# Mutation by mutation: a nanobody against a bacterial NAD-dependent epimerase/dehydratase

The target is the NAD-dependent epimerase/dehydratase domain-containing protein from Bacteria, and the binder is a nanobody. Residues are numbered sequentially along each chain shown.

Target sequence: MVFAASSSAYGDTPQLPKRESMTPNPKSPYAAQKLMGEYYLRIFHEIYGLETVSLRYFNVFGPRQDPTSTYAAVIPRFITSVLRGVPPTVYGDGLQTRDFTYIDNVIQANLAACLAPKTACGKVVNIACGERISLLDILEVVYGLTGKRVPPKFEPGRVGDVRDSLADISLARDLIGYDPKVPFSEGLAKTFAWLRTAEQGRS

Starting nanobody: QVQLVESGGGLVQAGDSLRLSCAASGRTDSLISMGWFRQAPGKERERVASISLSGGSTDYADSVKGRFTISRDNAKRTLYLQMNTLKPEDTAVYYCAADDDDLGYYWGQGTQVTVSS

The structures here, and every verdict on binding, were computed rather than measured in an experiment.

1. The first candidate carried three mutations: Arg27Ala and Ser30Gly in CDR1, and Ser50Asn in CDR2. In the starting design, binder Arg27 made only slight contact with target Tyr30, Ser30 packed against that same tyrosine, and Ser50 lightly met target Val159. Together, the three mutations were predicted to reduce binding, so the starting design remained the best design so far. The model did not settle on a reliable placement for this candidate, so its contacts cannot explain the result. Two of the changes trimmed side chains facing target Tyr30, which may have cost some packing, but the three effects cannot be separated.

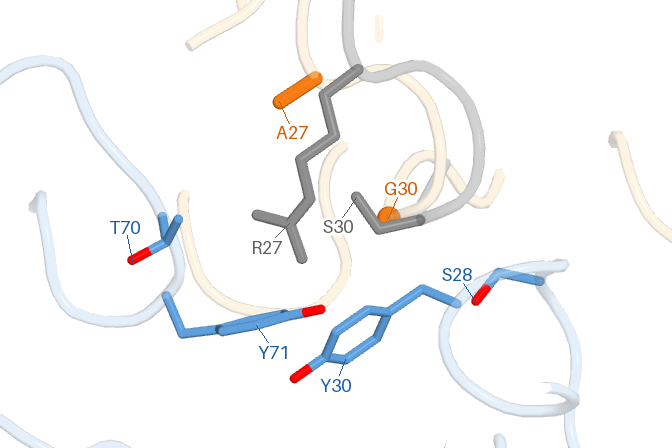
Close-up of Ser30Gly and Arg27Ala, with the old side chains in gray, the new ones in orange and target residues Ser28, Tyr30, Thr70 and Tyr71 in blue. Here and below, any dashes link polar atoms that lie close in one sampled model; some don't hold up in repeat predictions, and the text doesn't count them.

2. Next came a single mutation in CDR1, Ile32Leu. Binder Ile32 had made only glancing contact with target Lys27, Ser28 and Arg158. Ile32Leu was annotated as affinity-enhancing, again as a prediction, and it was carried forward in the new best design so far. Leu32 now packed firmly against target Lys27. Leucine and isoleucine are equally greasy and equal in size but differently branched, so the gain probably reflects a better fit of shape.

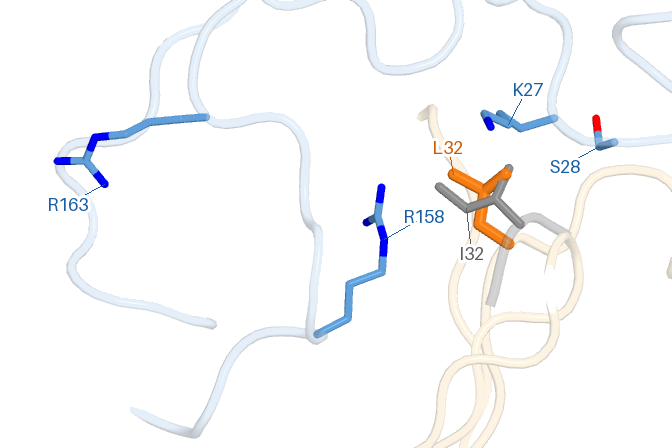
Close-up of Ile32Leu beside target residues Lys27, Ser28, Arg158 and Arg163.

3. This candidate paired Ser30Ile in CDR1 with Gly104Asn in CDR3. Binder Ser30 packed on target Tyr30, while Gly104 had no steady contact with the target. With both mutations, predicted binding deteriorated versus the best design so far, and neither was kept. The nanobody shifted on the target. Asn104 packed on target Ala73 and its side chain hydrogen-bonded to the backbone of Val74, but Ile30 lost steady contact, as did Leu32 and Ser54 with target Lys27. The backbone pairing between binder Asp29 and target Tyr30 also disappeared. The new contacts probably did not repay those losses, though the blame cannot be divided between the two mutations.

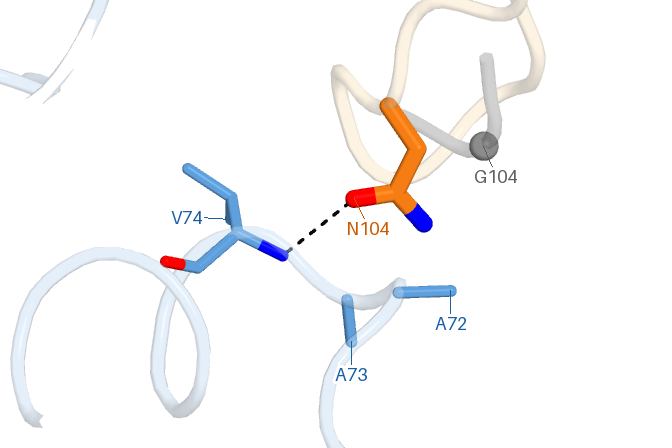
Close-up of Gly104Asn with target residues Ala72, Ala73 and Val74.

4. Asp29Tyr was tried alone. Binder Asp29, in CDR1, packed on target Pro29 and Tyr30 and shared a backbone-to-backbone hydrogen bond with that tyrosine. In this binder, Asp29Tyr was predicted to reduce binding by a wide margin, and Asp29 stayed. No dependable pose emerged, so there are no new contacts to compare. A bulky aromatic ring may be hard to fit where a small, charged side chain had been.

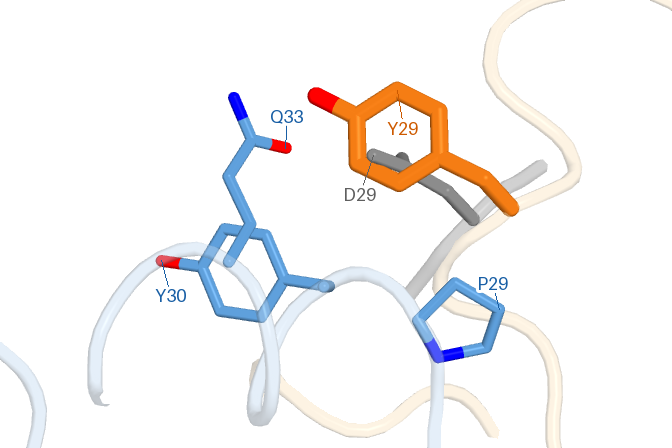
Close-up of Asp29Tyr with target residues Pro29, Tyr30 and Gln33.

5. The same position was then given a histidine, Asp29His. The residue being replaced still packed on target Pro29 and Tyr30 and held its backbone hydrogen bond to Tyr30. The annotation for Asp29His was strongly affinity-reducing, as a prediction, and the mutation was dropped. Once more the modelled placement was too uncertain to read contacts from. Histidine is larger than aspartate and lacks its negative charge; either difference could matter.

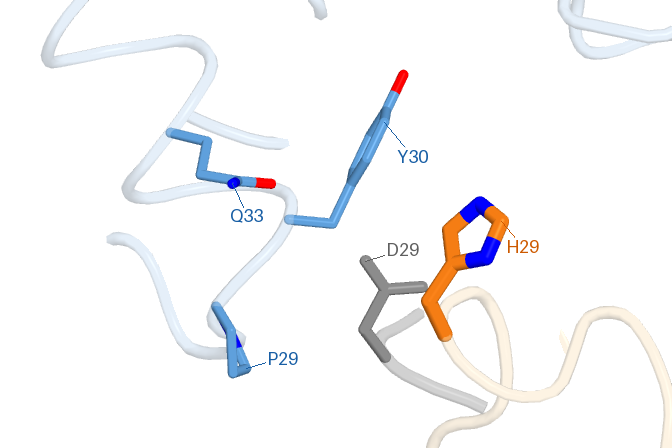
Close-up of Asp29His with target residues Pro29, Tyr30 and Gln33.

6. Attention moved to CDR3 with Asp99Trp. Binder Asp99 packed on target Arg158 and formed a salt bridge with it. With Asp99Trp, predicted binding fell far below that of the best design so far, which was left unchanged. Trp99 still packed on target Arg158, and after a shift in pose binder Ser50 gained packing on Val159, while Ser54 lost its contact with Lys27. Tryptophan has no negative charge to pair with the arginine, and the lost salt bridge is a likely part of the cost.

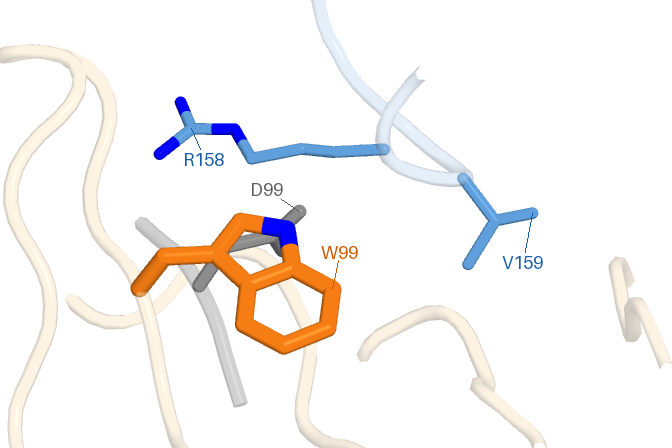
Close-up of Asp99Trp with target residues Arg158 and Val159.

7. Asp29Arg tested a positive charge at the CDR1 position that packed on target Pro29 and Tyr30 and paired with the tyrosine through its backbone. In this binder, Asp29Arg was predicted to reduce binding greatly, so the aspartate was retained. The model again gave no trustworthy pose. The swap reverses the charge and adds considerable length, and the site may tolerate neither.

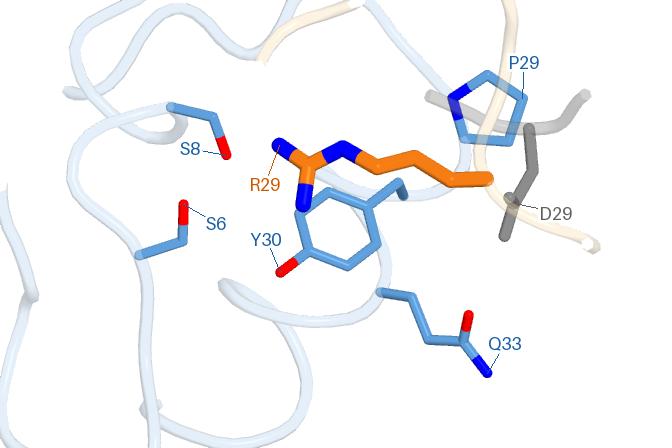
Close-up of Asp29Arg, laid onto the earlier design's pose, with target residues Ser6, Ser8, Pro29, Tyr30 and Gln33.

8. Asp101Thr changed another CDR3 aspartate, one that only brushed target Ser8 and Arg158. The annotation for Asp101Thr was affinity-reducing by a large predicted margin, and the mutation was not adopted. The candidate's placement was unclear. Removing a negative charge near target Arg158 might contribute, but contacts this slight do not account for so large a drop.

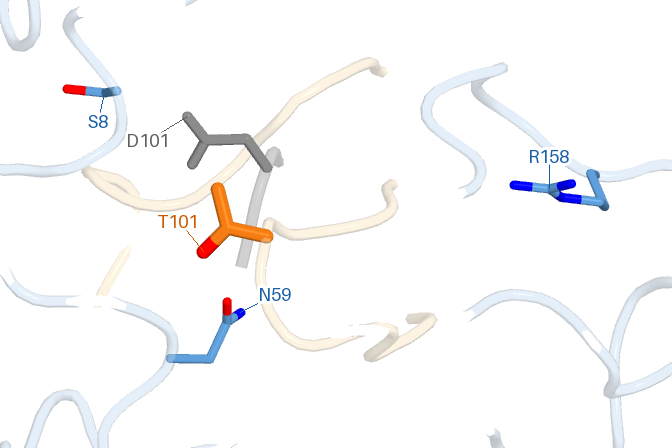
Close-up of Asp101Thr with target residues Ser8, Asn59 and Arg158.

9. Leu103Met and Gly104Asn were made together in CDR3. Binder Leu103 packed on target Val74 and Arg98, and Gly104 had no steady contact. Predicted binding deteriorated versus the best design so far, so both mutations were set aside. Yet the contacts looked richer: Met103 reached target Gln96, Thr97, Arg98, Phe100 and Leu135, Asn104 packed on Ala73 and bonded through its side chain to the backbone of Val74, and the side chain of Asp99 bonded to the backbone of Gly160. These contacts do not explain the decline.

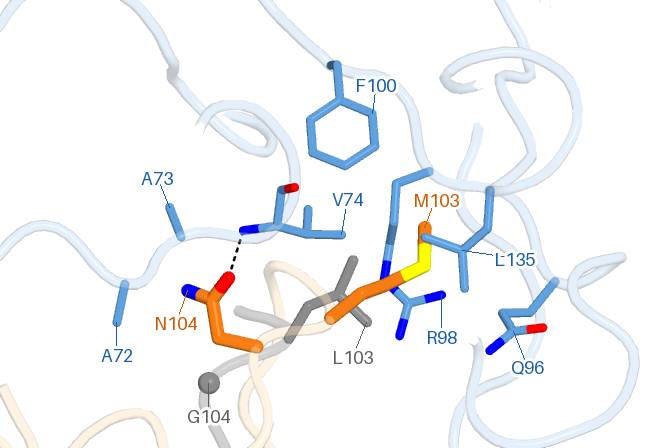
Close-up of Leu103Met and Gly104Asn with target residues Ala72, Ala73, Val74, Gln96, Arg98, Phe100 and Leu135.

10. This candidate combined Asp29Val and Leu32Tyr in CDR1 with Tyr105Arg in CDR3. Beforehand, binder Asp29 held target Pro29 and Tyr30, Leu32 packed on Lys27, and Tyr105 packed on Tyr91. The trio was predicted to reduce binding severely, and none of it was carried forward. The model offered no reliable pose. Three positions changed at once, so this result alone cannot say which was harmful.

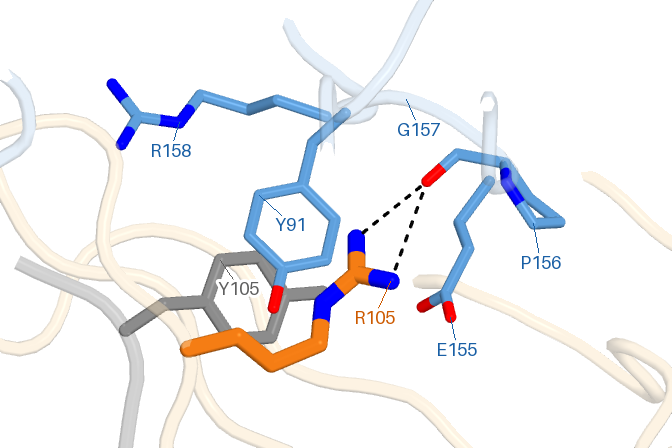
Close-up of Tyr105Arg with target residues Tyr91, Glu155, Pro156, Gly157 and Arg158.

11. Tyr105Ser then changed that CDR3 position alone. Binder Tyr105 packed on target Tyr91. The annotation for Tyr105Ser was affinity-reducing, as a prediction, and the tyrosine stayed. Ser105 still touched target Tyr91, but serine is much smaller and has no aromatic ring, so it probably offers less surface for packing.

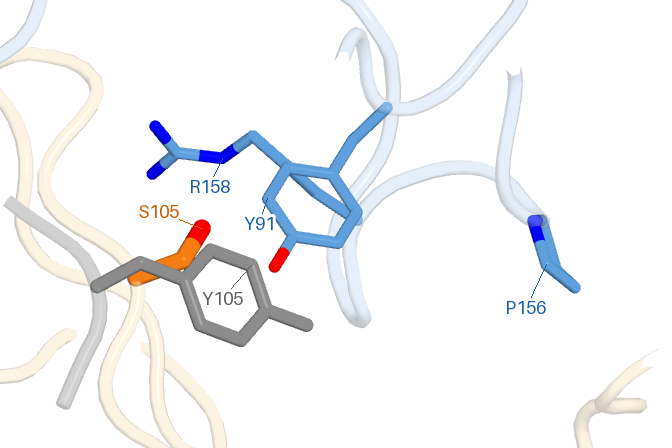
Close-up of Tyr105Ser with target residues Tyr91, Pro156 and Arg158.

12. Two CDR1 mutations followed, Arg27Tyr and Asp29Glu. Binder Arg27 had no steady contact, whereas Asp29 packed on target Pro29 and Tyr30 and kept its backbone hydrogen bond to Tyr30. With the pair in place, predicted binding was far poorer than in the best design so far, which did not change. No pose could be trusted. Glutamate keeps the negative charge but is longer, so charge alone may not satisfy position 29; Arg27Tyr could also have contributed.

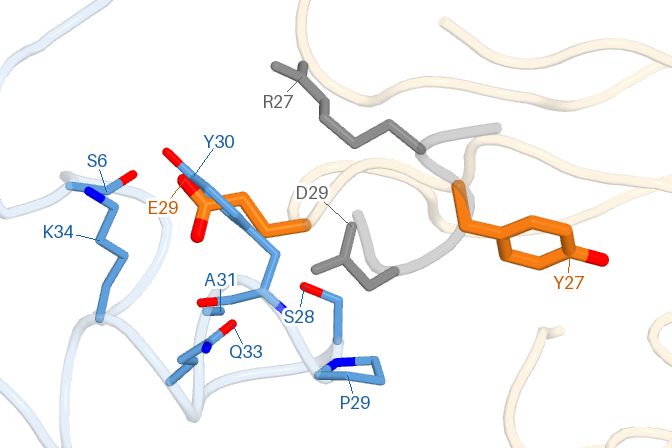
Close-up of Asp29Glu and Arg27Tyr, laid onto the earlier design's pose, with target residues Ser6, Ser28, Pro29, Tyr30, Ala31, Gln33 and Lys34.

13. Ser30Ile returned, now with Ser52Lys in CDR2 and Tyr105Glu in CDR3. Binder Ser30 packed on target Tyr30, Ser52 had no steady contact, and Tyr105 packed on Tyr91. In this binder, the three together were predicted to boost binding, and all were carried forward in the new best design so far. Ile30 kept its packing on target Tyr30, Lys52 lightly met Asp12, and Asp101 now packed on Ser8. Glu105 touched target Tyr91 and formed a salt bridge with Arg158. That pairing of opposite charges may have helped, but the gain belongs to the combination.

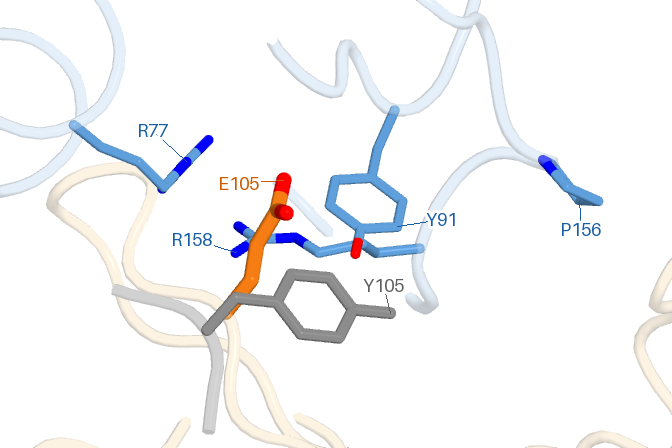
Close-up of Tyr105Glu with target residues Arg77, Tyr91, Pro156 and Arg158.

14. Leu103Met also came back, this time with Glu105Arg. Binder Leu103 packed on target Arg98, while Glu105 packed on Tyr91 and Arg158 and held the salt bridge with Arg158. The annotation for this pair was affinity-enhancing, as a prediction, and both mutations joined the new best design so far. The pose shifted. Met103 stayed on target Arg98, and Arg105 kept Tyr91 while its side chain bonded to the backbone of Pro156 and Gly157. Binder Ser33 and Lys52 gained contacts with Val159, and Phe37 with Pro156; Trp107 lost Tyr91. Arginine's long, polar side chain probably suits those backbone contacts, though Leu103Met was not tested apart from it.

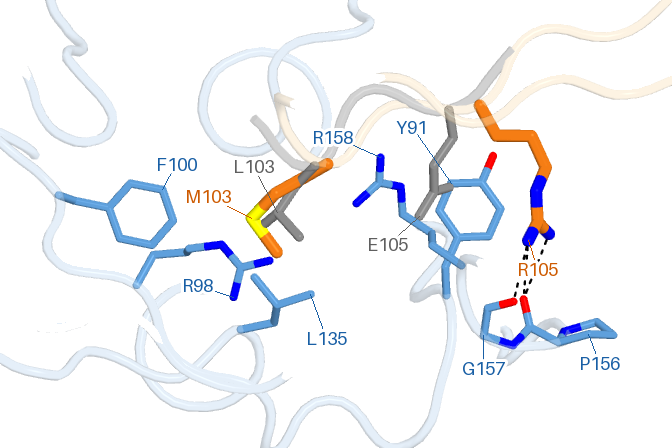
Close-up of Leu103Met and Glu105Arg with target residues Tyr91, Arg98, Phe100, Leu135, Pro156, Gly157 and Arg158.

15. Arg105Asp changed that position once more. Binder Arg105 packed on target Tyr91 and bonded through its side chain to the backbone of Pro156 and Gly157. With Arg105Asp, predicted binding deteriorated versus the best design so far, and the arginine was kept. Asp105 still packed on target Tyr91 but lost both backbone bonds. The shifted pose brought a salt bridge between binder Lys52 and target Asp161, yet cost the bonds from Ser33 to Val159 and from Arg47 to Gly157. Aspartate's shorter side chain probably could not replace arginine's reach.

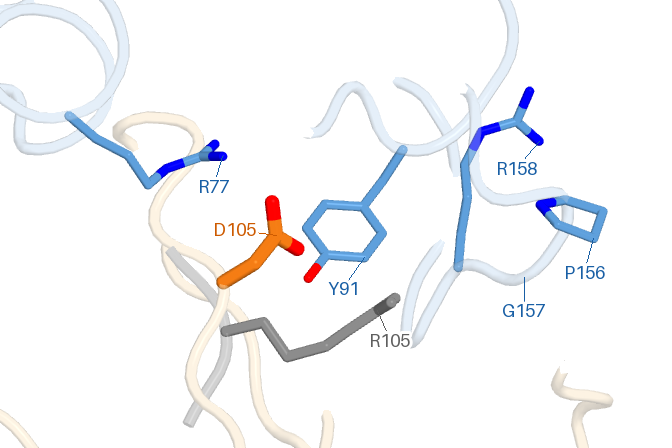
Close-up of Arg105Asp with target residues Arg77, Tyr91, Pro156, Gly157 and Arg158.

16. Ile30Val and Leu32Asn were made together in CDR1. Binder Ile30 packed on target Tyr30, and Leu32 on Lys27, Gly160 and Asp161. The pair was predicted to reduce binding sharply, and neither mutation was kept. Val30 held its contact with target Tyr30, but Asn32 only grazed Lys27 and Arg158. Binder Asp99 gained a salt bridge with Arg158, while Arg47, Lys52 and Asp102 lost contacts. Asparagine is more polar than leucine and probably packs less well here, although the two mutations were not separated.

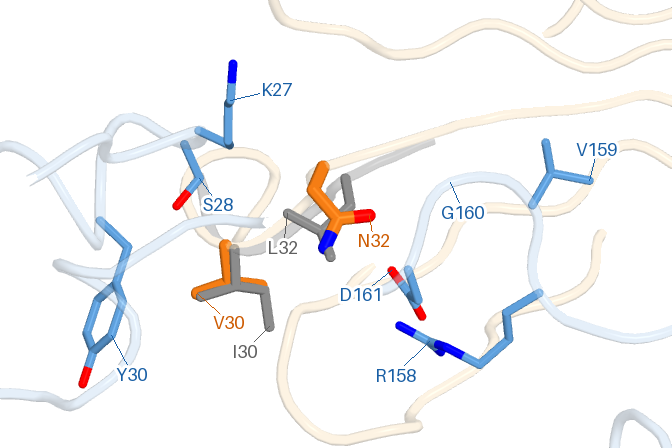
Close-up of Leu32Asn and Ile30Val with target residues Lys27, Ser28, Tyr30, Arg158, Val159, Gly160 and Asp161.

17. The last candidate combined Leu31Thr in CDR1 with Ser50Ile and Ser54Gly in CDR2. Binder Leu31 lightly touched target Lys27 and Ser28, Ser50 packed on Val159, and Ser54 packed on Lys27. The annotation for the trio was strongly affinity-reducing, as a prediction, and the best design so far stood. Ile50 still packed on target Val159, but Thr31 and Gly54 had no steady contact, and Ser33 and Arg47 lost theirs. Glycine has no side chain with which to cover target Lys27, a plausible part of the loss, but the three effects remain entangled.

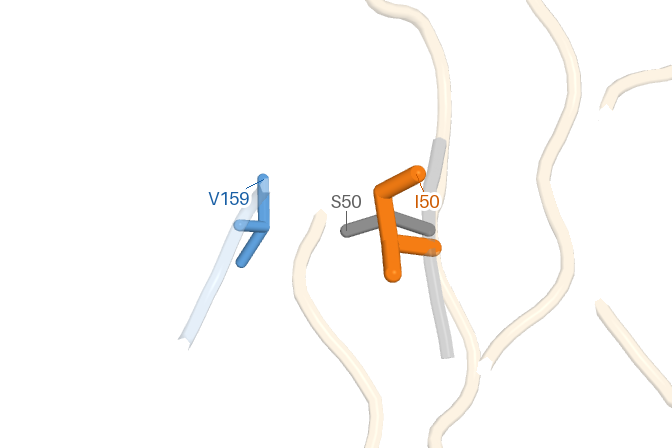
Close-up of Ser50Ile with target residue Val159.

The overall best was therefore the candidate from the fourteenth trial. It differs from the starting nanobody by Ser30Ile, Ile32Leu, Ser52Lys, Leu103Met and Tyr105Arg, and its predicted binding is far better than the start's.

Final nanobody: QVQLVESGGGLVQAGDSLRLSCAASGRTDILLSMGWFRQAPGKERERVASIKLSGGSTDYADSVKGRFTISRDNAKRTLYLQMNTLKPEDTAVYYCAADDDDMGRYWGQGTQVTVSS

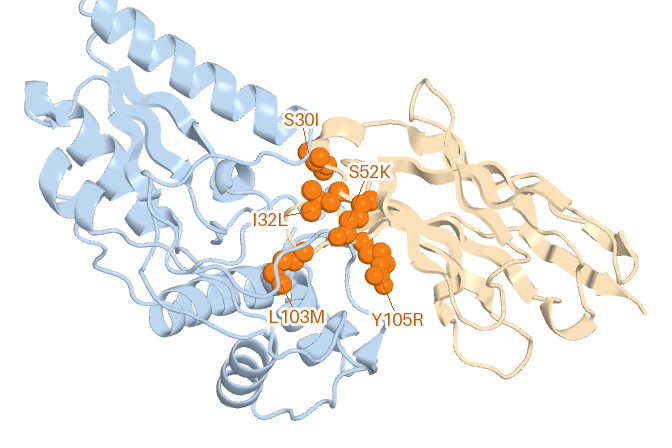
The whole final complex, with the target in pale blue, the binder in pale orange and the side chains that differ from the start as orange spheres.

What does this target want from a binder? The predictions favor keeping a compact aspartate at binder position 29, against target Pro29 and Tyr30. Tyrosine, histidine and arginine each fared far worse there alone; valine and glutamate did so only in combinations. Position 30 can carry isoleucine against target Tyr30, though that mutation appeared in both a losing and a winning combination. At position 32, leucine is the best-supported choice, packing near target Lys27; asparagine is suspect but was never isolated.

In CDR3, the predictions favor negative charge at positions 99 and 101, near target Arg158: tryptophan at the first and threonine at the second were each far worse alone. Position 105 seems to want a long side chain that reaches beyond target Tyr91, with arginine the best found, while serine and aspartate fell short. Glycine is the safer choice at 104, since asparagine appeared in two losing pairs despite making contacts. Methionine at 103 and lysine at 52 are part of the best design, but their separate value is unknown. Serine at 54 is worth keeping for its contact with target Lys27, with the caution that its loss was tested only alongside other changes. More contacts did not always mean better predicted binding, so a new one is best weighed against those it displaces.